Biochemist: What surface does this minibinder cover on its target, a putative bacterial pre-16S rRNA nuclease?

The target sequence is: MPPIRTFLCFDFGLSNIGVAVGNTLIGQARPIAILPASNGKPDWLTVQALVDEWNPSALVVGNPLGESGEATELSEKAARFARQLHGRLSLEVKLCDERFSSKEAKSRARDAGHKGDYAKQPIDDLAAAIILESYLQLEA

The 92-residue starting binder is: KLRFRAVLNRKGQWVALEIFDEDGNDIYPEYADDGTRIFYVEDEDGTQTQLSPEEARRYARKREEAIRRAAEEYPELAGLPGSVVDIDLEID

A model of the two together, with the target as the first chain:
């Protein structure tokens, strides 16, 4: 029986970073935090505290590619964030394509009663959960 | 002179999360594809300069030294996860 793996997933942003947790046994993820960021830099002590709490075997970072799969300025910054996670924490980090996750996040928020004003009710942690569920399905 | 900011994790291990030089530049580790440790220096404007392989080896040794020094100099913190200390080391 393959070992159960726990993951933390990050929805990278310059002002906020969404965080979710999930595992290979259940194949579902749940939002757990939205971290403040300054130009894409979180409080690294807070990131370490999440790693301590959940003890993930690997990390996932959403890859905000353009609609045609092209690199963007944001996708390059997300890749740099992934390299810093790996370097500072010595954990495996995977990039996951987010091109369809935003549509799913909005659909799930609407089903849960969200009024569609994402500036007043951000969904960054829900977006991280959807990214992670997509990743877990591909790894299945 | 480098400042290593270390935190004690819940496993009882010191982890050196942040490194700063005298000018306040952020120095952060990465791994090359072959697993070799590399380091970047990032200034206030976000400009990154990769350290030479020789410099990277020195910085990697100093990072490990900072971790040892945290454990040796602050044994009273060993039971207190979340503790943060700064360790200052010379880089030669």
């Amino acid at each position: 029986m393959p070992p159960i793996r726990t993951f933390l997933c990050f929805d990278f942003g310059l002002s906020n970073i969404g965080v979710a947790v999930g595992n290979t046994l259940i194949g579902q993820a749940r939002p757990i935090a939205i971290l403040p960021a300054s130009n894409g830099k979180p409080d690294w002590l807070t990131v370490q505290a999440l790693v301590d709490e959940w003890n993930p075997s690997a990390l996932v970072v959403g890859n905000p590619l353009g609609e045609s799969g092209e690199a963007t300025e944001l996708s390059e910054k997300a890749a740099r964030f992934a390299r810093q996670l790996h370097g500072r924490l010595s954990l495996e980090v995977k990039l996951c394509d987010e091109r369809f996750s935003s549509k799913e996040a909005k659909s799930r928020a609407r089903d849960a009663g969200h009024k569609g004003d994402y500036a007043k009710q951000p969904i960054d942690d829900l977006a991280a959960a959807i990214i992670l569920e997509s990743y877990l399905q591909l790894e299945a | 002179k480098l400042r290593f900011r270390a935190v004690l994790n819940r496993k009882g291990q010191w982890v050196a999360l942040e490194i700063f030089d005298e000018d306040g530049n952020d120095i952060y580790p990465e791994y090359a594809d072959d697993g070799t440790r590399i380091f970047y220096v990032e200034d206030e404007d976000g400009t990154q300069t990769q350290l030479s392989p020789e410099e990277a080896r020195r910085y990697a040794r100093k990072r490990e030294e900072a971790i040892r020094r945290a454990a040796e100099e602050y044994p009273e913190l060993a039971g207190l996860p979340g503790s943060v200390v700064d360790i200052d080391l010379e880089i030669d």

Structural biologist: It covers a mostly helical face, running from target K41 to N55 and from R80 to S90, and meets it mainly with strands. All structures and binding effects here are computed estimates that only experiments could confirm.

Biochemist: Take the binder mutant N9Y+P29Q+E42S. N9 grazes target Q48 and D52, P29 rests on target G87 and R88, and E42 forms a salt bridge with target K41. What happens?

Structural biologist: It is predicted to impair binding greatly, so the starting design stays. No reliable bound arrangement emerges, leaving the new contacts unknown. Losing the compact proline or the charge pair could be responsible.

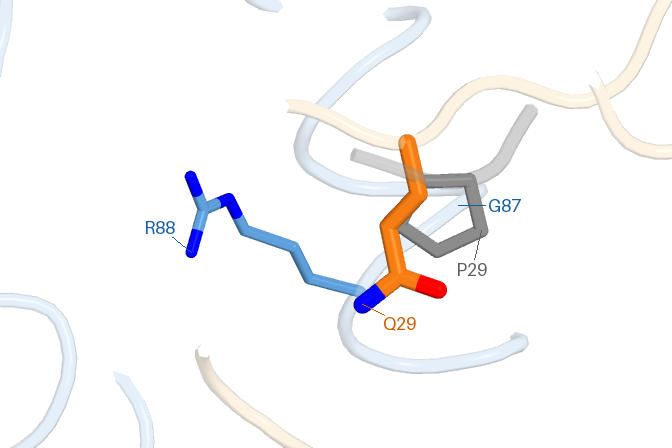
P29Q beside target G87 and R88, with the old side chain gray, the new one orange and target residues blue. Each close-up shows one of several predicted models, with close polar atoms joined by dashes; a bond that most other predictions lack is treated as absent in the text.

Biochemist: What about L17F+E18Y+R37Y? On strand 2, L17 contacts target L45 and Q48 and hydrogen-bonds through its backbone to target R88, while E18 brushes target W44 and R88. Binder R37 bonds to the target G87 backbone.

Structural biologist: The predicted effect is strongly negative, and the binder cannot be placed with confidence. Adjacent new aromatic rings may crowd strand 2 against the target.

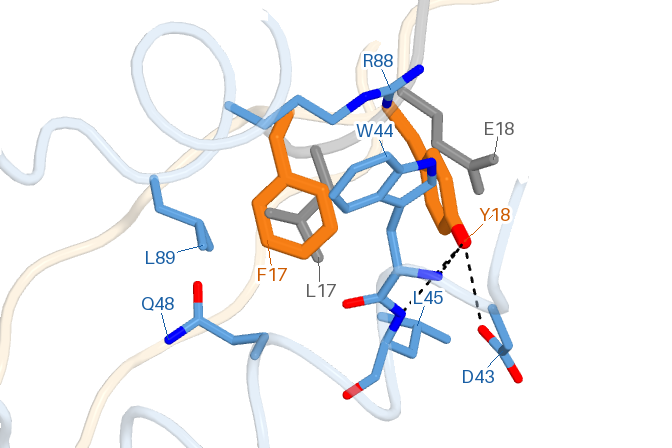
L17F+E18Y with target D43, W44, L45, Q48, R88 and L89.

Biochemist: In V7L+Y28F, the old valine lies against target L45 and the old tyrosine against target Q84. How does that fare?

Structural biologist: It is computed to be highly unfavorable, with no dependable model of the complex. Both replacements are conservative, so side-chain shape at binder position 7 or the hydroxyl at 28 may matter.

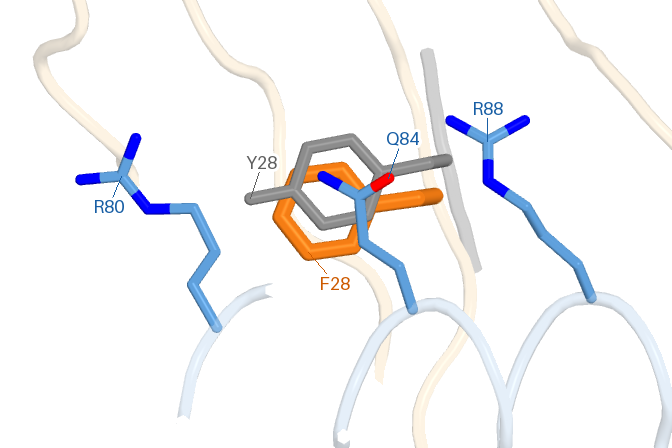
Y28F with target R80, Q84 and R88.

Biochemist: And Q48H+E55K? The binder's own Q48, on strand 5, just reaches target R80, and E55, in its helix, has no lasting target contact.

Structural biologist: That brings a large predicted gain and becomes the best design so far, carrying both replacements forward. H48 settles against target R80, and binder E18 now rests on target W44. A flat imidazole may offer arginine a better packing surface than flexible glutamine, although the charge reversal at 55 could also contribute.

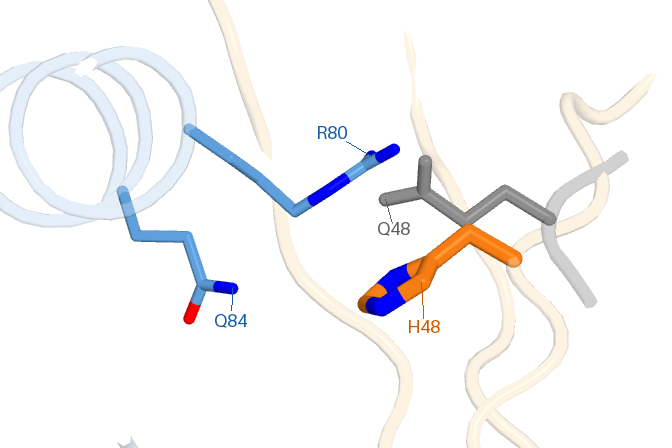
Q48H with target R80 and Q84.

Biochemist: From there, consider V15I+E18K+E30Q. V15 skims target Q48 and R88, E18 meets target W44, and E30 forms a salt bridge with target R83.

Structural biologist: This is predicted to destabilize the complex severely, and no trustworthy placement results. Removing acids and adding a lysine probably suits this arginine-rich surface poorly.

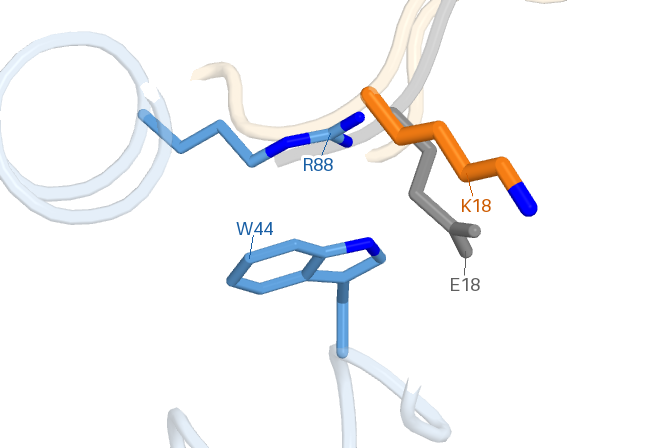
E18K, overlaid on the earlier design's pose, with target W44 and R88.

Biochemist: What does P29Y+R37T do? P29, on strand 3, sits against target G87 and R88, and R37, on strand 4, hydrogen-bonds to that glycine's backbone.

Structural biologist: It gives a large predicted loss, with the binding geometry unresolved. Glycine allows a close approach, and a space that fits proline may be too tight for tyrosine.

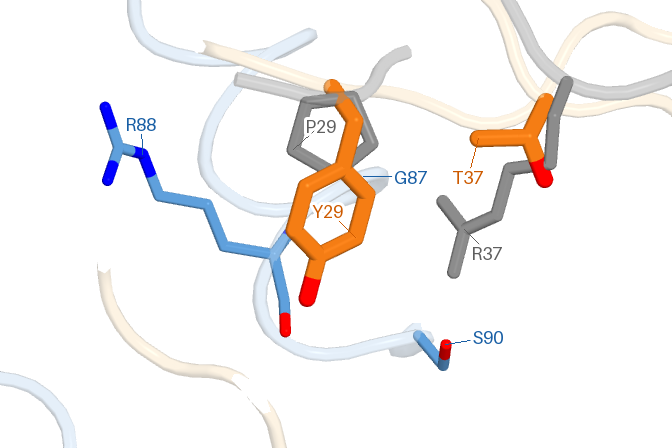
P29Y+R37T, overlaid on the earlier design's pose, with target G87, R88 and S90.

Biochemist: How about Y31R+R37K+H48D? Y31 covers target H86 and G87 and hydrogen-bonds to target S90. R37 bonds to target G87, and H48 leans on target R80.

Structural biologist: The mutant is computed to be unfavorable. R31 retains target H86 and adds a backbone-to-backbone bond with target R83, but loses tyrosine's other contacts. K37 disengages, binder R63 bonds to target G87, and D48 hardly reaches target R80. Lost ring packing may outweigh the new bonds.

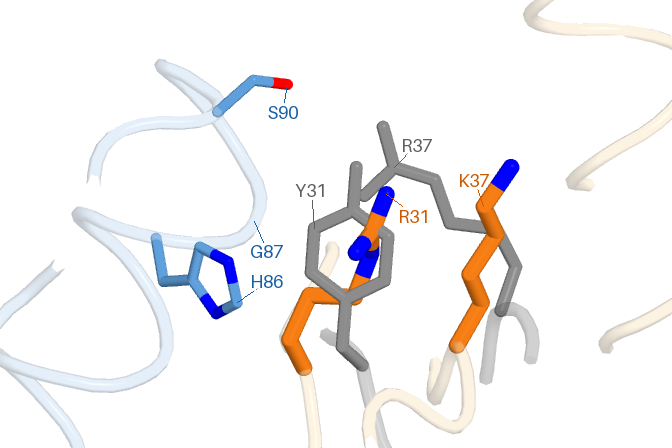
Y31R+R37K with target H86, G87 and S90.

Biochemist: Take V15I+R37L+Y40F. V15 lightly touches target Q48 and R88, R37 has its bond to target G87, and Y40, on strand 4, has no regular target partner.

Structural biologist: It is predicted to improve binding, and all three replacements join the best design so far. I15 keeps the same light contacts, while L37 and F40 make no persistent ones. Binder R63 shifts its hydrogen bond from the backbone of target R88 to that of G87, perhaps standing in for the removed arginine. The contacts do not otherwise explain the result.

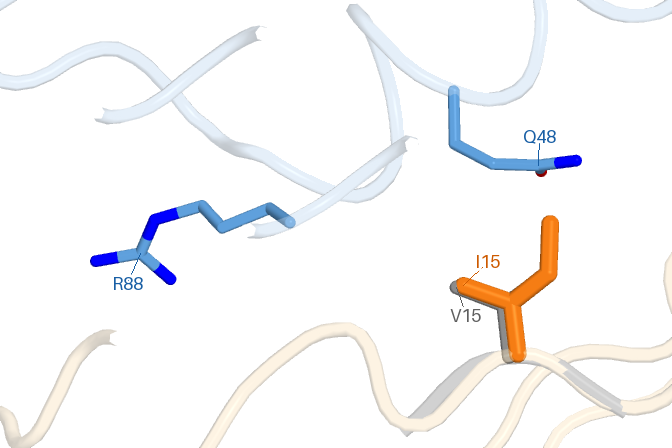
V15I with target Q48 and R88.

Biochemist: On that background, what of Y31V+I91L? Y31 engages target H86, G87 and S90, whereas loop residue I91 has no stable target contact.

Structural biologist: The predicted effect is negative. V31 holds only target H86, presumably lacking the reach and hydroxyl for the rest. Binder R10, K11 and E30 gain contacts with target E53, N55 and R80, respectively, apparently without compensating.

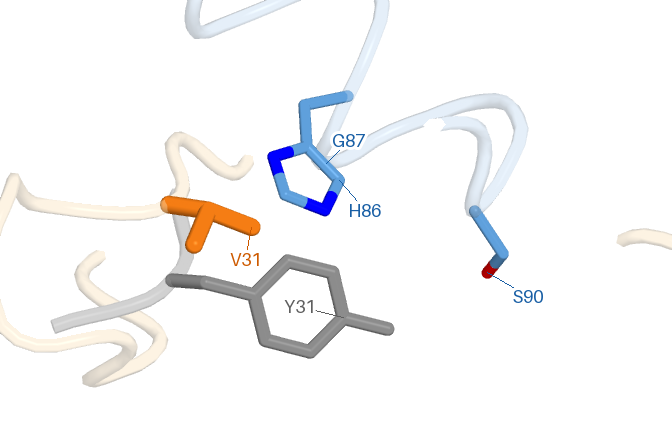
Y31V with target H86, G87 and S90.

Biochemist: And L8H+H48A? L8, on strand 1, makes no sustained target contact, and H48 lies against target R80.

Structural biologist: This is predicted to impair binding. H8 only grazes target D52, and A48 scarcely meets target R80. Binder R10 gains bonds to the backbone of target D52 and E53, but binder P29 loses target R88 and binder R63 loses target G87. Removing the histidine ring may loosen this patch.

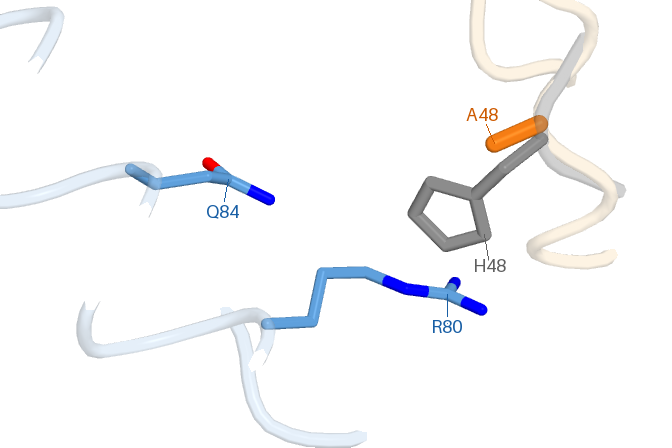
H48A with target R80 and Q84.

Biochemist: In Y28K+R63L, Y28 starts against target Q84, and R63 reaches from the binder's helix to the target G87 backbone. What is the result?

Structural biologist: A large predicted loss, without a credible docking arrangement. Leucine cannot supply arginine's side-chain hydrogen bond, and lysine may be repelled by nearby target arginines.

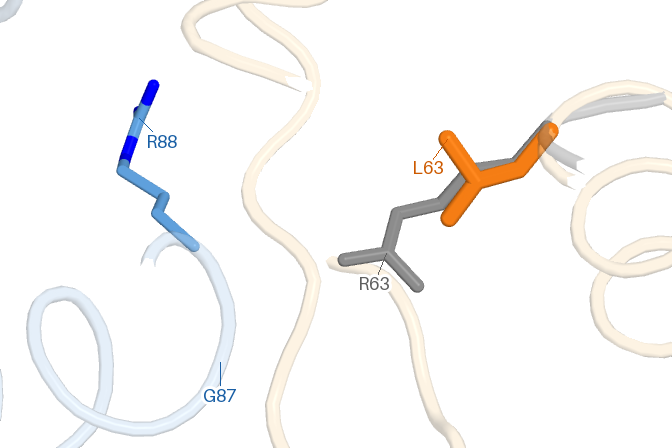
R63L, overlaid on the earlier design's pose, with target G87 and R88.

Biochemist: What about Y31V+E42I+R68E? Y31 spans target H86, G87 and S90, E42 on strand 4 pairs with target K41, and helical R68 has no steady target partner.

Structural biologist: It is computed to be very unfavorable, and the binder's position is uncertain. Losing the salt bridge plausibly adds to the cost of removing tyrosine.

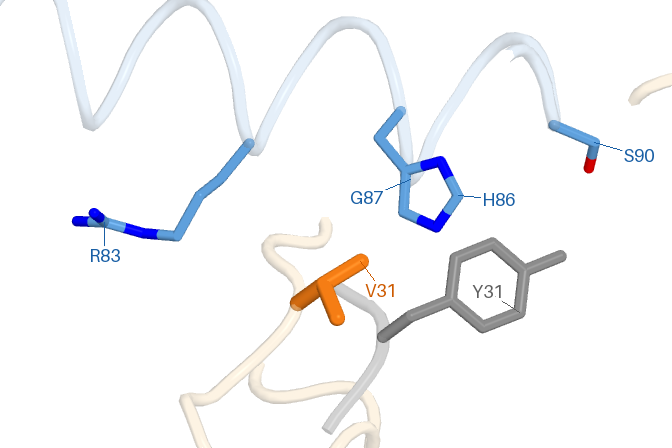
Y31V with target R83, H86, G87 and S90.

Biochemist: A16L+D26L changes two neighbors of target R88: A16 brushes it, and D26, on strand 3, forms a salt bridge with it. What follows?

Structural biologist: The pair is predicted to destabilize the complex greatly, leaving no reliable contacts to inspect. Leucines would probably crowd that arginine while depriving it of a countercharge.

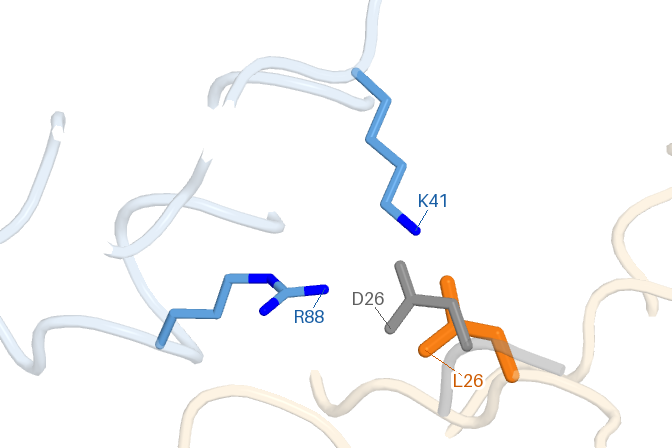
D26L with target K41 and R88.

Biochemist: Consider N9H+Y28M+Y31E. N9 skims target Q48 and D52, Y28 rests on target Q84, and Y31 meets target H86, G87 and S90.

Structural biologist: The predicted effect is strongly negative. H9 grazes target Q48, V51, D52 and N55, and M28 only brushes target K41, Q84 and R88. E31 lies against and bonds to target H86 and makes a backbone bond with target R83. Binder R10 and E30 add contacts with target D52 and R80, respectively. These polar additions seem a poor exchange for aromatic packing.

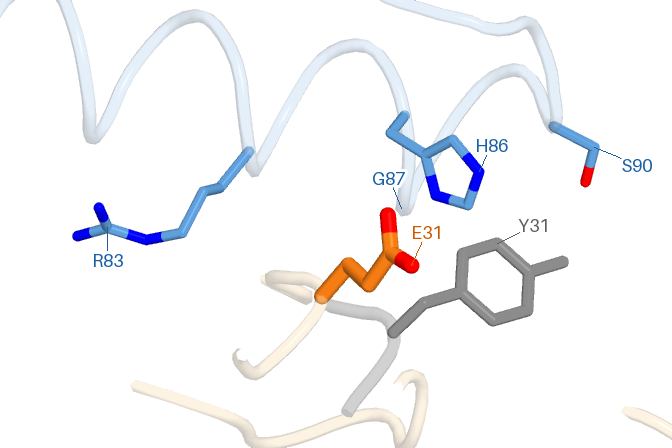
Y31E with target R83, H86, G87 and S90.

Biochemist: How does Y31V+D45R+R68E compare? Y31 contacts target H86, G87 and S90, while neither loop residue D45 nor R68 consistently touches the target.

Structural biologist: It gives a predicted loss. V31 again keeps only target H86, with the same additions elsewhere as in Y31V+I91L. The loss is milder than with Y31V+E42I+R68E, suggesting that binder E42 is worth keeping.

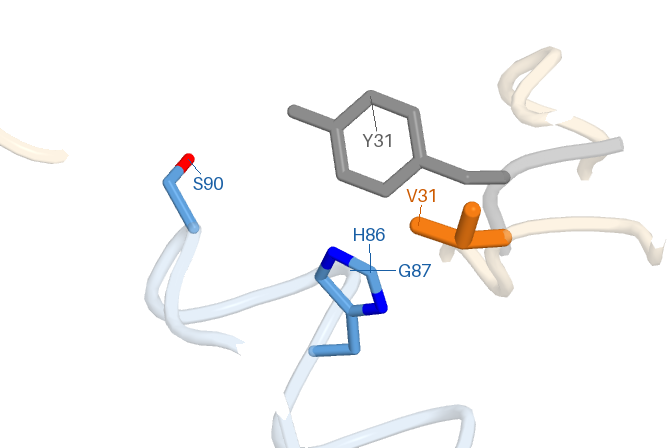
Y31V with target H86, G87 and S90.

Biochemist: And D26F+Y28K, where D26 pairs with target R88 and Y28 sits on target Q84?

Structural biologist: That is predicted to impair binding severely, and no convincing complex emerges. Removing an acid and adding a base near target R88 probably turns local attraction into repulsion.

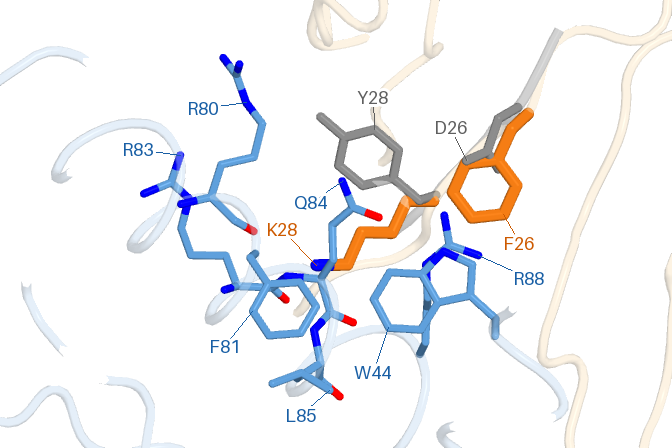
D26F+Y28K, overlaid on the earlier design's pose, with target residues including W44, R80, R83, Q84 and R88.

Biochemist: What happens with L17F+E30D+E42Q? L17 nestles against target W44, L45 and Q48, its backbone bonded to target R88. E30 and E42 pair with target R83 and K41, respectively.

Structural biologist: The mutant is computed to be highly unfavorable. F17 contacts target W44, Q48, R88 and L89, but loses L45 and the backbone bond. D30 preserves its salt bridge, whereas Q42 merely grazes target Q84. A displaced strand 2 or the missing charge at 42 therefore seems the likelier cause.

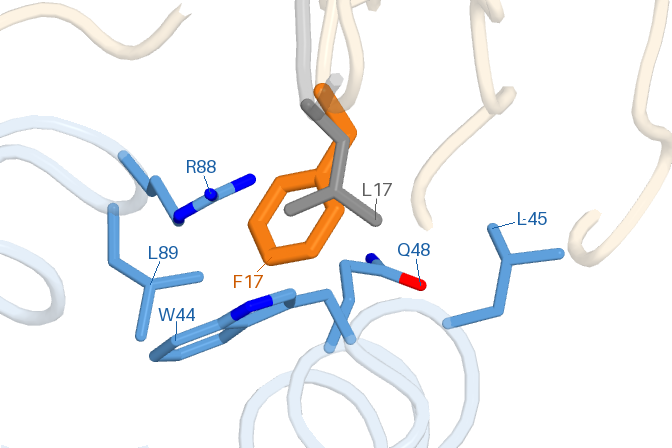
L17F with target W44, L45, Q48, R88 and L89.

Biochemist: Take I15L+D26T+Y28Q. I15 lightly touches target Q48 and R88, D26 bridges to that arginine, and Y28 lies on target Q84.

Structural biologist: The predicted loss is large. L15 stays marginal, also brushing target L89. Q28 retains target Q84 and hydrogen-bonds to target R88, which T26 hardly reaches. Binder Y31 loses its bond to target S90, although binder R10 and E30 gain links to target D52 and R80. A neutral hydrogen bond may be unable to replace aspartate's salt bridge.

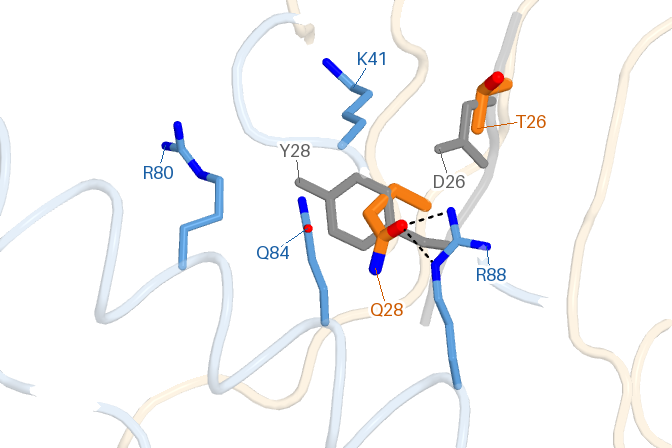
D26T+Y28Q with target K41, R80, Q84 and R88.

Biochemist: What of K11N+A16D+D26Q? Loop residue K11 skims target N55, A16 skims target R88, and D26 pairs with the same arginine.

Structural biologist: It is predicted to destabilize the complex strongly, with no well-defined binding mode. An acid at binder position 16 may be badly placed to substitute for the one at 26.

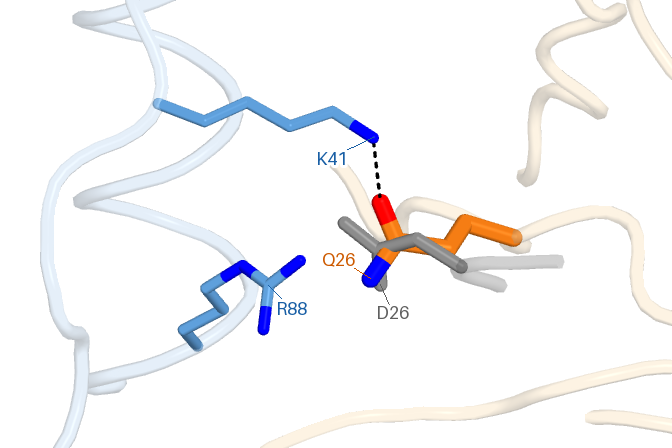
D26Q with target K41 and R88.

Biochemist: Which design is best overall?

Structural biologist: The one carrying V15I+R37L+Y40F+Q48H+E55K, with a large predicted gain over the start and a confidently modelled interface.

Its sequence is: KLRFRAVLNRKGQWIALEIFDEDGNDIYPEYADDGTLIFFVEDEDGTHTQLSPEKARRYARKREEAIRRAAEEYPELAGLPGSVVDIDLEID

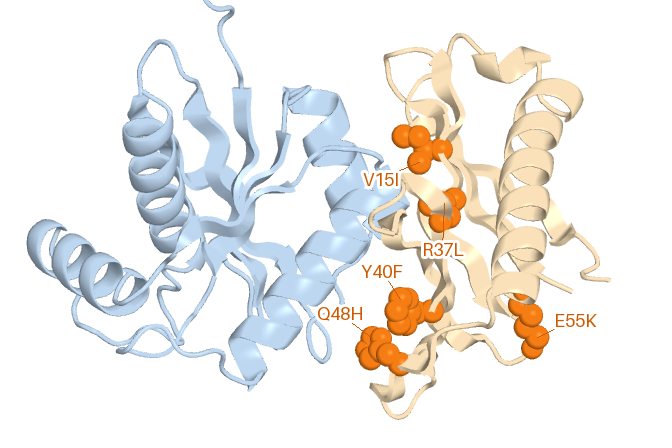
The whole final complex, with the target pale blue, the binder pale orange and side chains that differ from the start as orange spheres.

Biochemist: So what does this target want from a binder?

Structural biologist: Replacements always come in groups here, so individual preferences are inferences. The predictions favor acids facing the target's bases: binder D26 at R88, E30 at R83 and E42 at K41. Conversely, binder R10 pairs with target D52.

They also favor rings along the target's 80–90 stretch: binder H48 on R80, Y28 on Q84, compact P29 on G87 and R88, and Y31 across H86 and G87 with a hydrogen bond to S90. Binder R63 bonds to the target G87 backbone, apparently freeing position 37 to be leucine. Around target W44, L45 and Q48, the models favor modest aliphatic side chains, binder V7, L17 and V84, with binder E18 alongside.

The predictions argue against enlarging binder positions 7, 16, 17 or 29, neutralizing the interface acids, adding lysine beside the target's arginines, or trading fitted rings for scattered polar contacts.